Student: The target is urease subunit gamma, and the site poses a mixed chemical problem: its helices and loop place leucines and aromatic rings beside charged and amide side chains. How does an antibody Fv cover the greasy parts while satisfying the polar ones?

The target sequence is: MHLSPQEKDKLLIVTAALLAERRLNRGLKLNHPEAVAWLSFLVLEGARDGKSVAELMQEGTTWLSRNQVMDGIPELVQEVQIEAVFPDGTKLVTLHDPIR

The starting Fv is: VH: QVQLVQSGAEVKKPGASVKVSCKASGYTFTDYIIHWVRQAPGQGLEWMGRINPKNGNTKYAPRLQDRVTMTRDTSTSTVYMELSSLRSEDTAVYYCARFDFFEFSLDYWGQGTTVTVSS VL: DVVMTQSPLSLPVTLGQPASISCKSSQSLLGLLGENLLNWFQQRPGQSPRRLIYEGSNRASGVPDRFSGSGSGTDFTLKISRVEAEDVGVYYCMQNYLQSVTFGQGTRLEIK

Predicted starting complex, target first:
Amino acid sequence: MHLSPQEKDKLLIVTAALLAERRLNRGLKLNHPEAVAWLSFLVLEGARDGKSVAELMQEGTTWLSRNQVMDGIPELVQEVQIEAVFPDGTKLVTLHDPIR
Amino acid sequence: QVQLVQSGAEVKKPGASVKVSCKASGYTFTDYIIHWVRQAPGQGLEWMGRINPKNGNTKYAPRLQDRVTMTRDTSTSTVYMELSSLRSEDTAVYYCARFDFFEFSLDYWGQGTTVTVSS
Amino acid sequence: DVVMTQSPLSLPVTLGQPASISCKSSQSLLGLLGENLLNWFQQRPGQSPRRLIYEGSNRASGVPDRFSGSGSGTDFTLKISRVEAEDVGVYYCMQNYLQSVTFGQGTRLEIK
């Protein structure tokens, strides 16, 4: 089985998101890569579920709060950009200041 | 034997504050998150928040976040829940409960602390 | 907030007969590893809550095997195969996905 570079990147995001979800369910704070992976994963899944770019950008500001990430992460993660496959094609989603 | 032993019953006037303690024993205190849950007379269970005793990180129910503060003292293996600006609606039994991160569940509960708010 | 809805709110049952309690969540409680972040608790009169079921279907230690949990995602059921007198009390479902906890309203089980 051969995976494209984009498919390999998605598998890495999914793997990191699994770790992030488990840490959040354990009540632990996320580090920088975990926070980015979690937000990216939720964008990818939302796109497959048929949400619009606008919906994802708006909802994305509610997915992580300051108490779910380590100190400094909200200020470090000013944007998360991810290309996601929607039913009508691949589009870029940018989450602005997503950790509030 | 895991135990959560809470402080005794309290009677308060409206506008006052109450601080309930929950002393843990029989396990490594800093390894387990403690949740606080209350139950008004004849009513259901209401989640108030939780604290990670390792670092003091808290999460509160949105409807209470302006009035509730949770703290811990690792030297005494004790968590505290303080509720300010008390109202008659805050009359309840207050429980602490331990979160088991392998089972994602509240496995041990304190005996409860009755707080009565009356003029 | 995730809303947890239990039905029925009152459940009179004849001794020895089965009982079934439904719990519905406004959002899926299914984690990425396939775990359902749904718990069931029993509260006997005058006592603290006691855990019955965790992760949707796993019976907690010391809980009789007449108690079982089933369901996934948004729809969950607690069953008691044969109700005994000691089962009188209030039963709560609880979700704790991402440490954001909400309880159902409770179901009062009584012997008729």
């Amino acid at each position: 089985m051969h995976l494209s570079p984009q498919e390999k990147d998605k598998l890495l995001i999914v793997t990191a998101a699994l770790l992030a979800e488990r840490r959040l369910n354990r009540g632990l704070k996320l580090n920088h890569p975990e926070a980015v992976a979690w937000l990216s994963f939720l964008v990818l899944e939302g796109a497959r579920d048929g949400k619009s770019v606008a919906e994802l950008m708006q909802e994305g500001t509610t997915w992580l709060s300051r108490n779910q990430v380590m100190d400094g992460i909200p200020e470090l993660v000013q944007e998360v950009q991810i290309e996601a496959v929607f039913p009508d094609g691949t589009k870029l989603v940018t989450l602005h200041d997503p950790i509030r | 034997q895991v135990q959560l032993v809470q402080s005794g019953a309290e009677v308060k006037k409206p506008g006052a504050s109450v601080k309930v303690s929950c002393k843990a024993s029989g396990y490594t205190f800093t390894d387990y998150i403690i949740h606080w849950v209350r139950q008004a007379p004849g009513q259901g269970l209401e989640w108030m928040g939780r604290i990670n005793p390792k670092n003091g990180n808290t999460k509160y129910a949105p409807r209470l976040q302006d009035r509730v503060t949770m703290t811990r003292d690792t030297s005494t293996s004790t968590v505290y829940m303080e509720l300010s600006s008390l109202r008659s609606e805050d009359t309840a039994v207050y429980y602490c409960a331990r979160f088991d991160f392998f089972e994602f569940s509240l496995d041990y509960w304190g005996q409860g602390t009755t707080v009565t708010v009356s003029s | 907030d995730v809303v947890m809805t239990q039905s029925p709110l009152s459940l009179p049952v004849t001794l020895g007969q089965p009982a079934s309690i439904s719990c519905k969540s406004s959002q899926s409680l299914l984690g990425l590893l396939g775990e359902n972040l749904l718990n069931w608790f029993q509260q006997r009169p005058g006592q603290s809550p006691r855990r019955l079921i965790y992760e949707g279907s796993n019976r907690a230690s010391g809980v009789p095997d007449r108690f079982s949990g089933s369901g996934s995602g948004t729809d969950f059921t607690l069953k008691i195969s044969r109700v005994e007198a000691e089962d009188v009390g209030v039963y709560y479902c609880m979700q704790n996905y991402l440490q954001s906890v909400t309880f159902g309203q409770g179901t009062r089980l009584e012997i008729k």

Tutor: We can compare variants, each against the current lead, with residues numbered sequentially along each chain. Every structure and every effect on binding here is a computer prediction, with nothing measured.

Student: The first trial pairs heavy-chain F99I with light-chain L33F. What happens?

Tutor: The pair is computed to be unfavorable. In the starting design, heavy-chain F99 in CDR-H3 grazes target N25 and R26, while light-chain L33 in CDR-L1 rests against target L18. One mutation removes a ring and the other adds one, but the variant has no reliable pose, so its contacts are unknown and neither can be singled out.

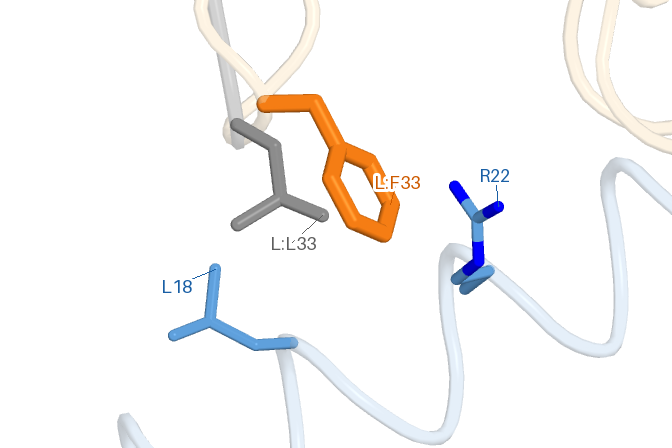
Light-chain L33F is overlaid on the lead's pose near target L18 and R22, with the old side chain gray, the new one orange and target residues blue. Here and below, any dashes link polar atoms that lie close in one sampled model; the text goes by what most predictions agree on, which may be fewer bonds.

Student: What about heavy-chain N57Y, in CDR-H2?

Tutor: It is computed to be unfavorable. The asparagine only brushes target K29, and the tyrosine variant cannot be placed with confidence. A large ring may fit poorly where a small amide sits, though that is an inference.

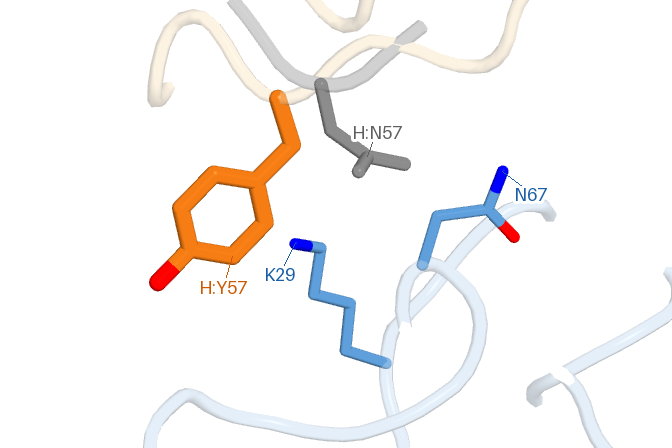
Heavy-chain N57Y is shown with target K29 and N67.

Student: How do light-chain L32F and L98A fare together?

Tutor: This trial is computed to be unfavorable. Light-chain L32 lies against target L18, E21 and F41, with a backbone hydrogen bond to E21. Light-chain L98, in CDR-L3, covers target L24 and makes a backbone hydrogen bond to target N25. The new contacts are uncertain, but enlarging one leucine and shortening the other could disturb the packing that positions those bonds.

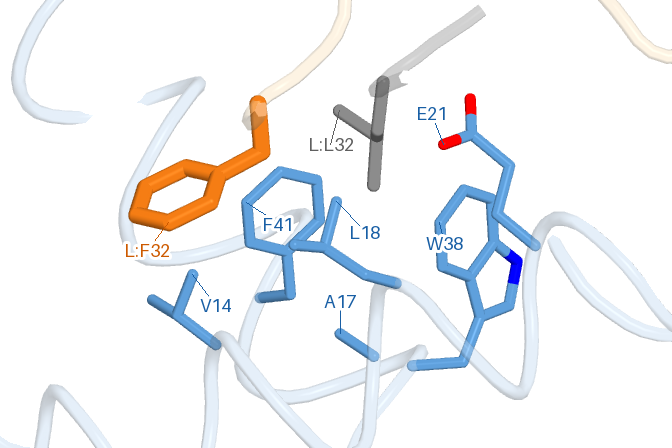
Light-chain L32F is shown with target V14, A17, L18, E21, W38 and F41.

Student: And heavy-chain F104R with light-chain L98E?

Tutor: Together they are computed to be unfavorable. Heavy-chain F104 in CDR-H3 leans on target N25, and light-chain L98 on target L24. Both hydrophobic side chains become charged, and burying a charge without a partner is generally costly. That may apply here, although there is no dependable pose to check.

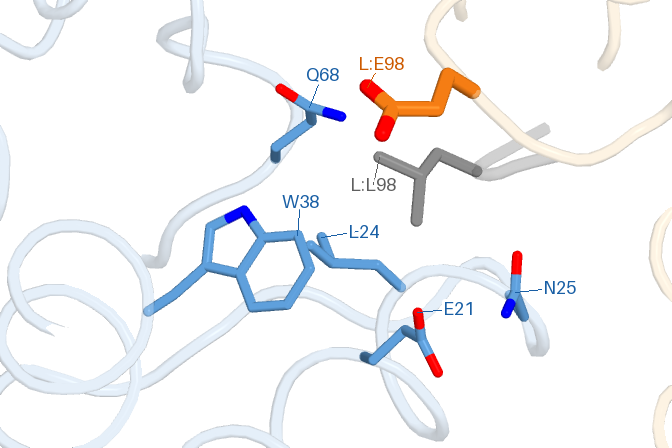
Light-chain L98E is overlaid on the lead's pose near target E21, L24, N25, W38 and Q68.

Student: What does heavy-chain F101G do?

Tutor: It is computed to be strongly favorable, and this variant becomes the current lead. The phenylalanine in CDR-H3 presses against target R26, whereas glycine hardly reaches it. Losing a contact does not itself explain the gain. Perhaps the ring crowds the arginine, or glycine permits a better loop shape. In the new lead, heavy-chain F99 and F104 both lie against target R26, which fits either reading.

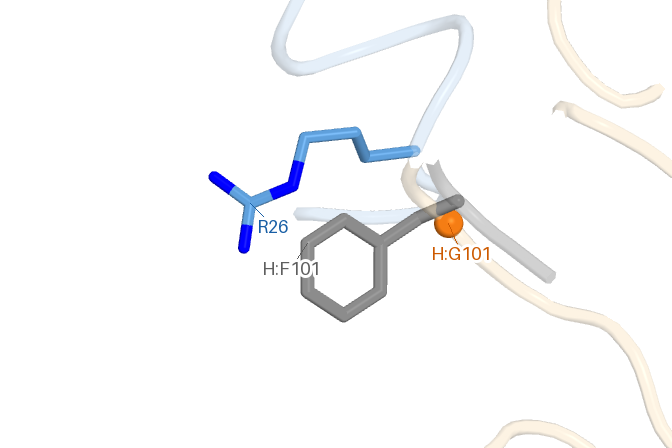
Heavy-chain F101G is shown with target R26.

Student: Suppose we add heavy-chain N57D, F102N and F104R.

Tutor: That set is computed to be unfavorable. Heavy-chain D57 keeps the asparagine's packing against target K29 and adds a salt bridge. Heavy-chain F102 skims target R22 and R26, while N102 skims only R26. Heavy-chain R104 still meets target N25, but loses the ring's packing against R26 and brings a positive charge near target R22. Repulsion plausibly outweighs the new salt bridge, though hydrogen bonds also rearrange elsewhere and the mutations are not separated.

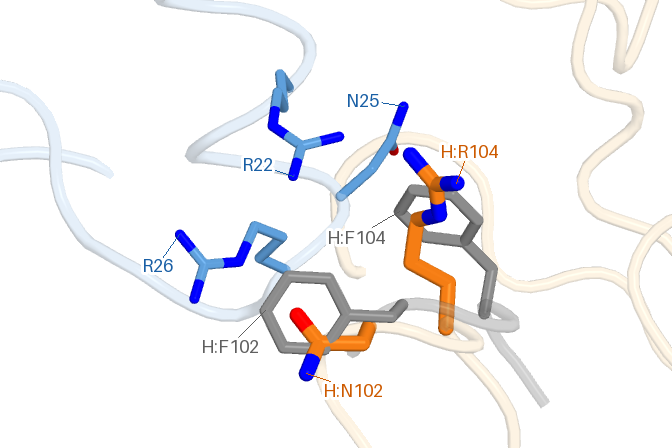
Heavy-chain F104R and F102N are shown with target R22, N25 and R26.

Student: How about light-chain L98F alone?

Tutor: The mutation is computed to be strongly unfavorable. Leucine supplies the packing against target L24 and the backbone bond to target N25, and with phenylalanine no trustworthy pose emerges. Since both are hydrophobic, I infer that size and shape matter at this position.

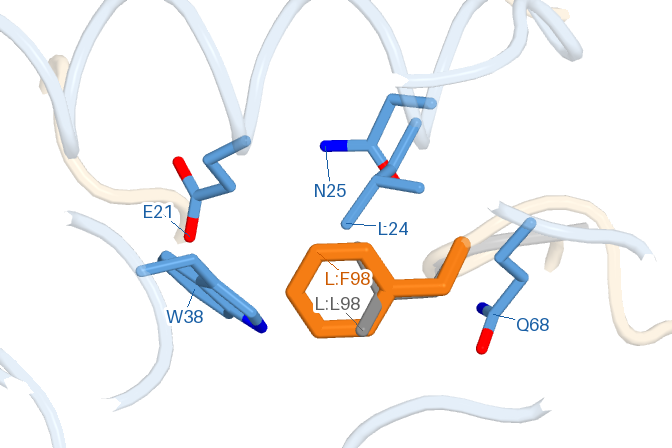
Light-chain L98F is overlaid on the lead's pose near target E21, L24, N25, W38 and Q68.

Student: What comes of heavy-chain N55D and F99Y with light-chain L33A?

Tutor: The combination is computed to be favorable, so all three enter the current lead. In CDR-H2, heavy-chain N55 has no stable contact, while D55 just reaches target K29, whose charge complements it. Heavy-chain Y99 keeps the ring against target R26 and adds a hydrogen bond to the backbone of target N25. Light-chain L33, which in the preceding lead rests on target R22, becomes an alanine lightly touching target L18 and E21. The credit belongs to the group.

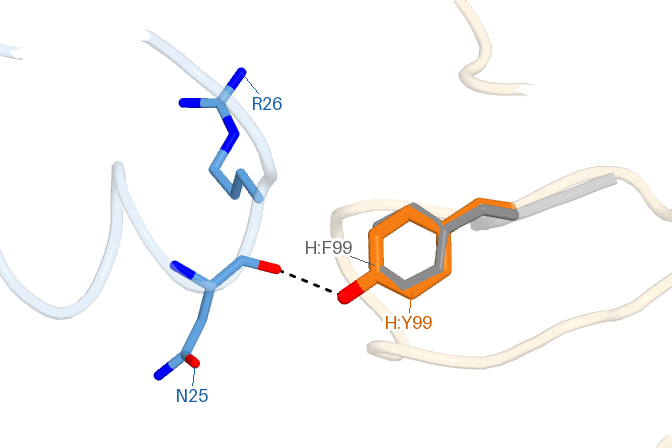
Heavy-chain F99Y is shown with target N25 and R26.

Student: And heavy-chain Y32H, in CDR-H1?

Tutor: It is computed to be about neutral, and the current lead keeps tyrosine. Neither side chain holds a steady contact with the target, which probably explains why exchanging the rings matters little.

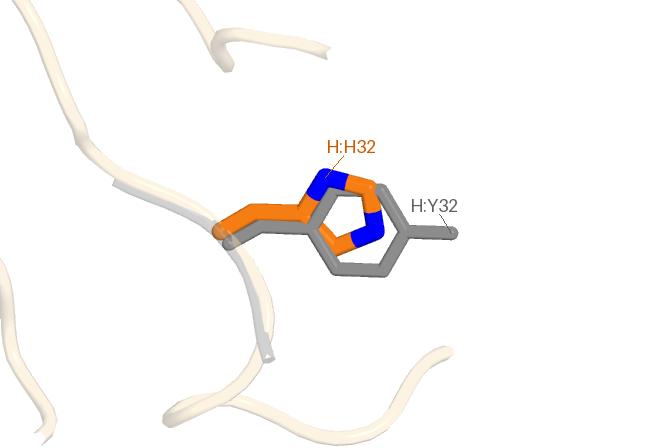
Heavy-chain Y32H is shown with no target residue close enough to draw.

Student: What about light-chain L32Y, L37I and Y97I?

Tutor: These are computed to be unfavorable together. Light-chain Y32 retains the backbone bond to target E21 and packing against E21 and F41, but trades target A17 and L18 for W38, F41's neighbor L42, and E45. Light-chain I37 in CDR-L1 loses the leucine's contact with target N25. In CDR-L3, light-chain I97 gives up the tyrosine's hydrogen bond and packing with target E21, and merely grazes N25. Elsewhere, light-chain A33 gains a backbone bond to target E21, and light-chain E35 exchanges its closeness to that acid for a salt bridge with target R22. The losses apparently outweigh these gains.

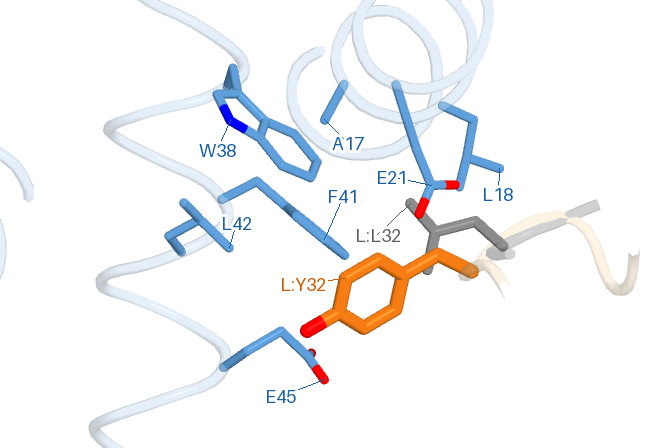
Light-chain L32Y is shown with target A17, L18, E21, W38, F41, L42 and E45.

Student: How does heavy-chain Y99F do with light-chain G31A?

Tutor: This pair is computed to be favorable, and both are carried forward. The restored heavy-chain F99 loses the hydrogen bond to target N25 but stays against R26. In CDR-L1, light-chain A31 brushes target E21 and N25, where glycine brushes only E21. Meanwhile, heavy-chain F104 gains packing against target R22, and light-chain E35 leaves the like charge of target E21 to pair with R22. Better charge matching may be the reason, though neither mutation is isolated. The tyrosine's hydrogen bond seems dispensable here.

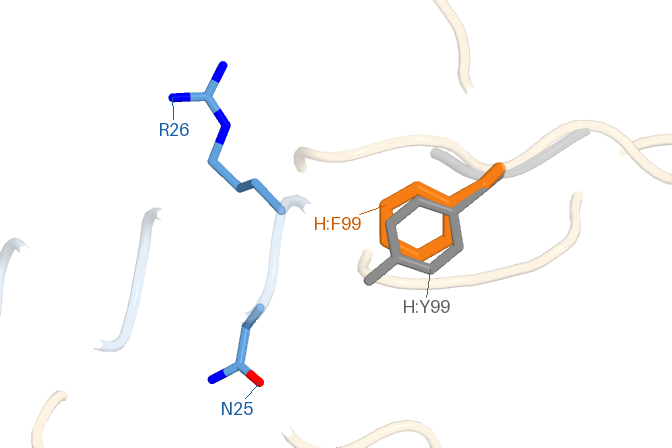
Heavy-chain Y99F is shown with target N25 and R26.

Student: What follows from heavy-chain D55N, G101A and F104H?

Tutor: The result is computed to be strongly unfavorable. In the current lead, heavy-chain D55 forms a salt bridge with target K29, and neutral N55 loses that contact. Heavy-chain A101 presses on target R26, which glycine scarcely meets. Heavy-chain F104 spans target R22, N25 and R26, but histidine retains only N25. Also lost are the light-chain E35 salt bridge and a hydrogen bond from heavy-chain N57 to the backbone of target N67. Weaker charge pairing, renewed crowding and reduced cover of the arginines could all contribute.

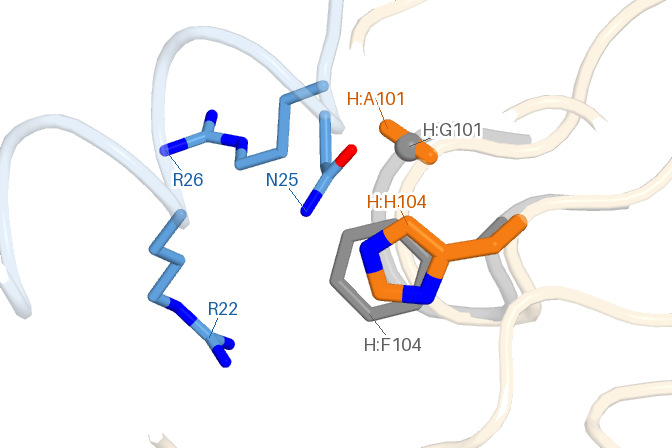
Heavy-chain F104H and G101A are shown with target R22, N25 and R26.

Student: What is the effect of light-chain Y97R?

Tutor: It is computed to be unfavorable. Tyrosine hydrogen-bonds to target E21 and lies against E21 and N25. Arginine replaces those contacts with a salt bridge to E21, while heavy-chain N57 gains packing against target N67. Presumably a flexible charged chain, costly to strip of water, cannot match a ring that offers both packing and a polar tip.

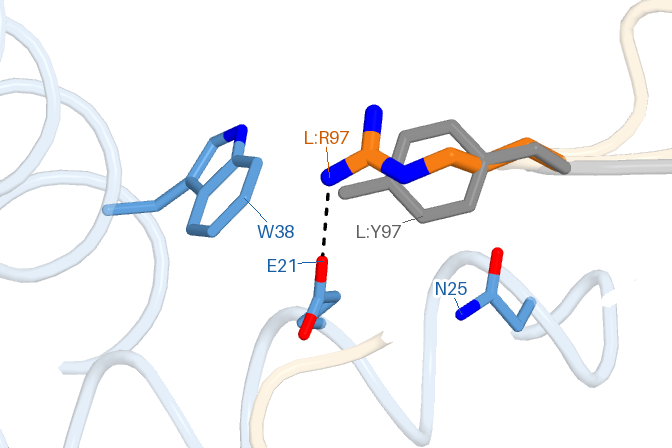
Light-chain Y97R is shown with target E21, N25 and W38.

Student: And heavy-chain I33L, in CDR-H1?

Tutor: That is computed to be roughly neutral, so isoleucine stays. It sits against target G27, whereas leucine only skims R26 and G27. The salt bridge from heavy-chain D55 to target K29 also disappears. These losses do not explain the unchanged outcome, and they caution against treating that bridge as essential.

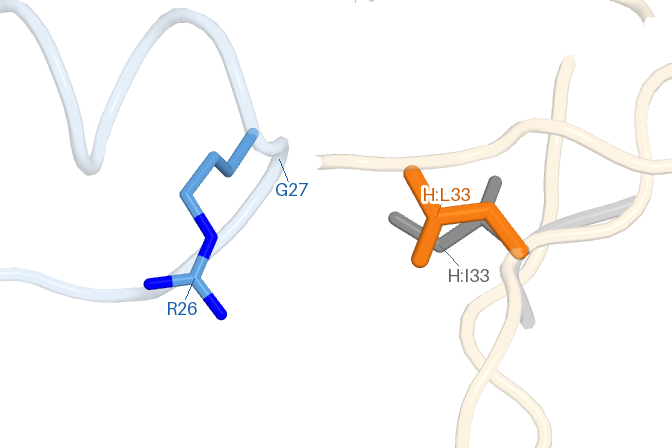
Heavy-chain I33L is shown with target R26 and G27.

Student: How about heavy-chain F99L with light-chain L98T?

Tutor: The two are computed to be strongly unfavorable. They remove the ring lying against target R26 and put a shorter, polar side chain in place of the leucine that covers target L24 and bonds through its backbone to N25. The variant's placement is too uncertain to describe new contacts, and either mutation could be responsible.

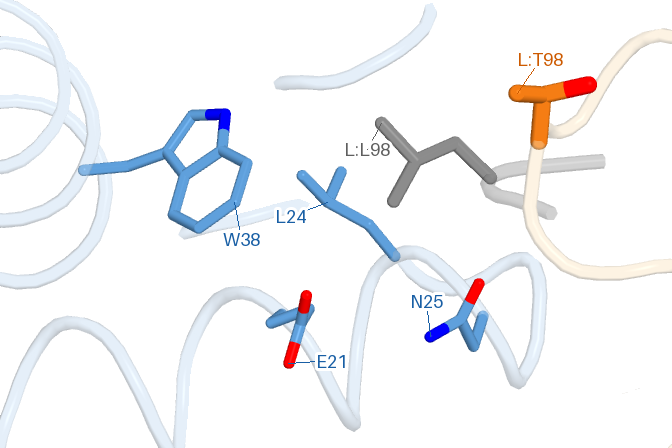
Light-chain L98T is overlaid on the lead's pose near target E21, L24, N25 and W38.

Student: Which design comes out best overall?

Tutor: The current lead, which differs from the start by heavy-chain N55D and F101G and light-chain G31A and L33A. It is computed to be far more favorable than the start, with a confidently predicted interface.

Its sequence is: VH: QVQLVQSGAEVKKPGASVKVSCKASGYTFTDYIIHWVRQAPGQGLEWMGRINPKDGNTKYAPRLQDRVTMTRDTSTSTVYMELSSLRSEDTAVYYCARFDGFEFSLDYWGQGTTVTVSS VL: DVVMTQSPLSLPVTLGQPASISCKSSQSLLALAGENLLNWFQQRPGQSPRRLIYEGSNRASGVPDRFSGSGSGTDFTLKISRVEAEDVGVYYCMQNYLQSVTFGQGTRLEIK

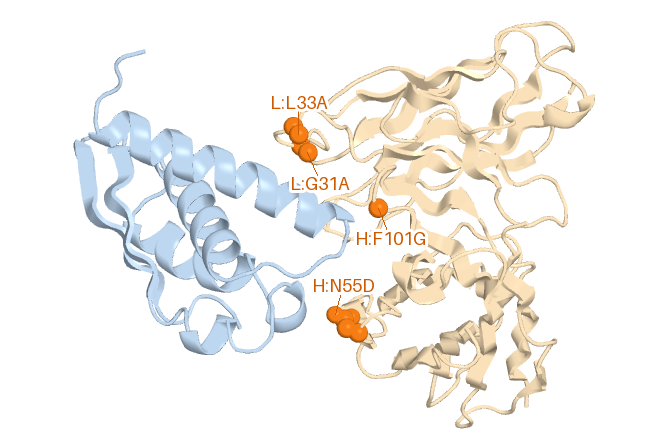
The final complex shows the target in pale blue and the binder in pale orange, with side chains that differ from the start as orange spheres.

Student: So what does this target want from a binder?

Tutor: On the light chain, the predictions favor leucine at 32 against target L18, E21 and F41, tyrosine at 97 against target E21 and N25, and leucine at 98 against target L24. Single mutations support the latter two choices most directly. Alanines at light-chain 31 and 33 are favored within combinations, and light-chain E35 pairs with target R22.

On the heavy chain, they favor phenylalanines at 99 and 104 over the target's R22, N25 and R26 patch, with glycine at 101 apparently leaving room. Heavy-chain D55 and N57 offer small polar partners for target K29, though the evidence for the acid is less clear.

The predictions argue against bulky rings at heavy-chain 57 and 101 or light-chain 98, against arginine at light-chain 97, and, more tentatively, against positive charge at heavy-chain 104. At this site they favor well-fitted packing over a salt bridge gained at its expense.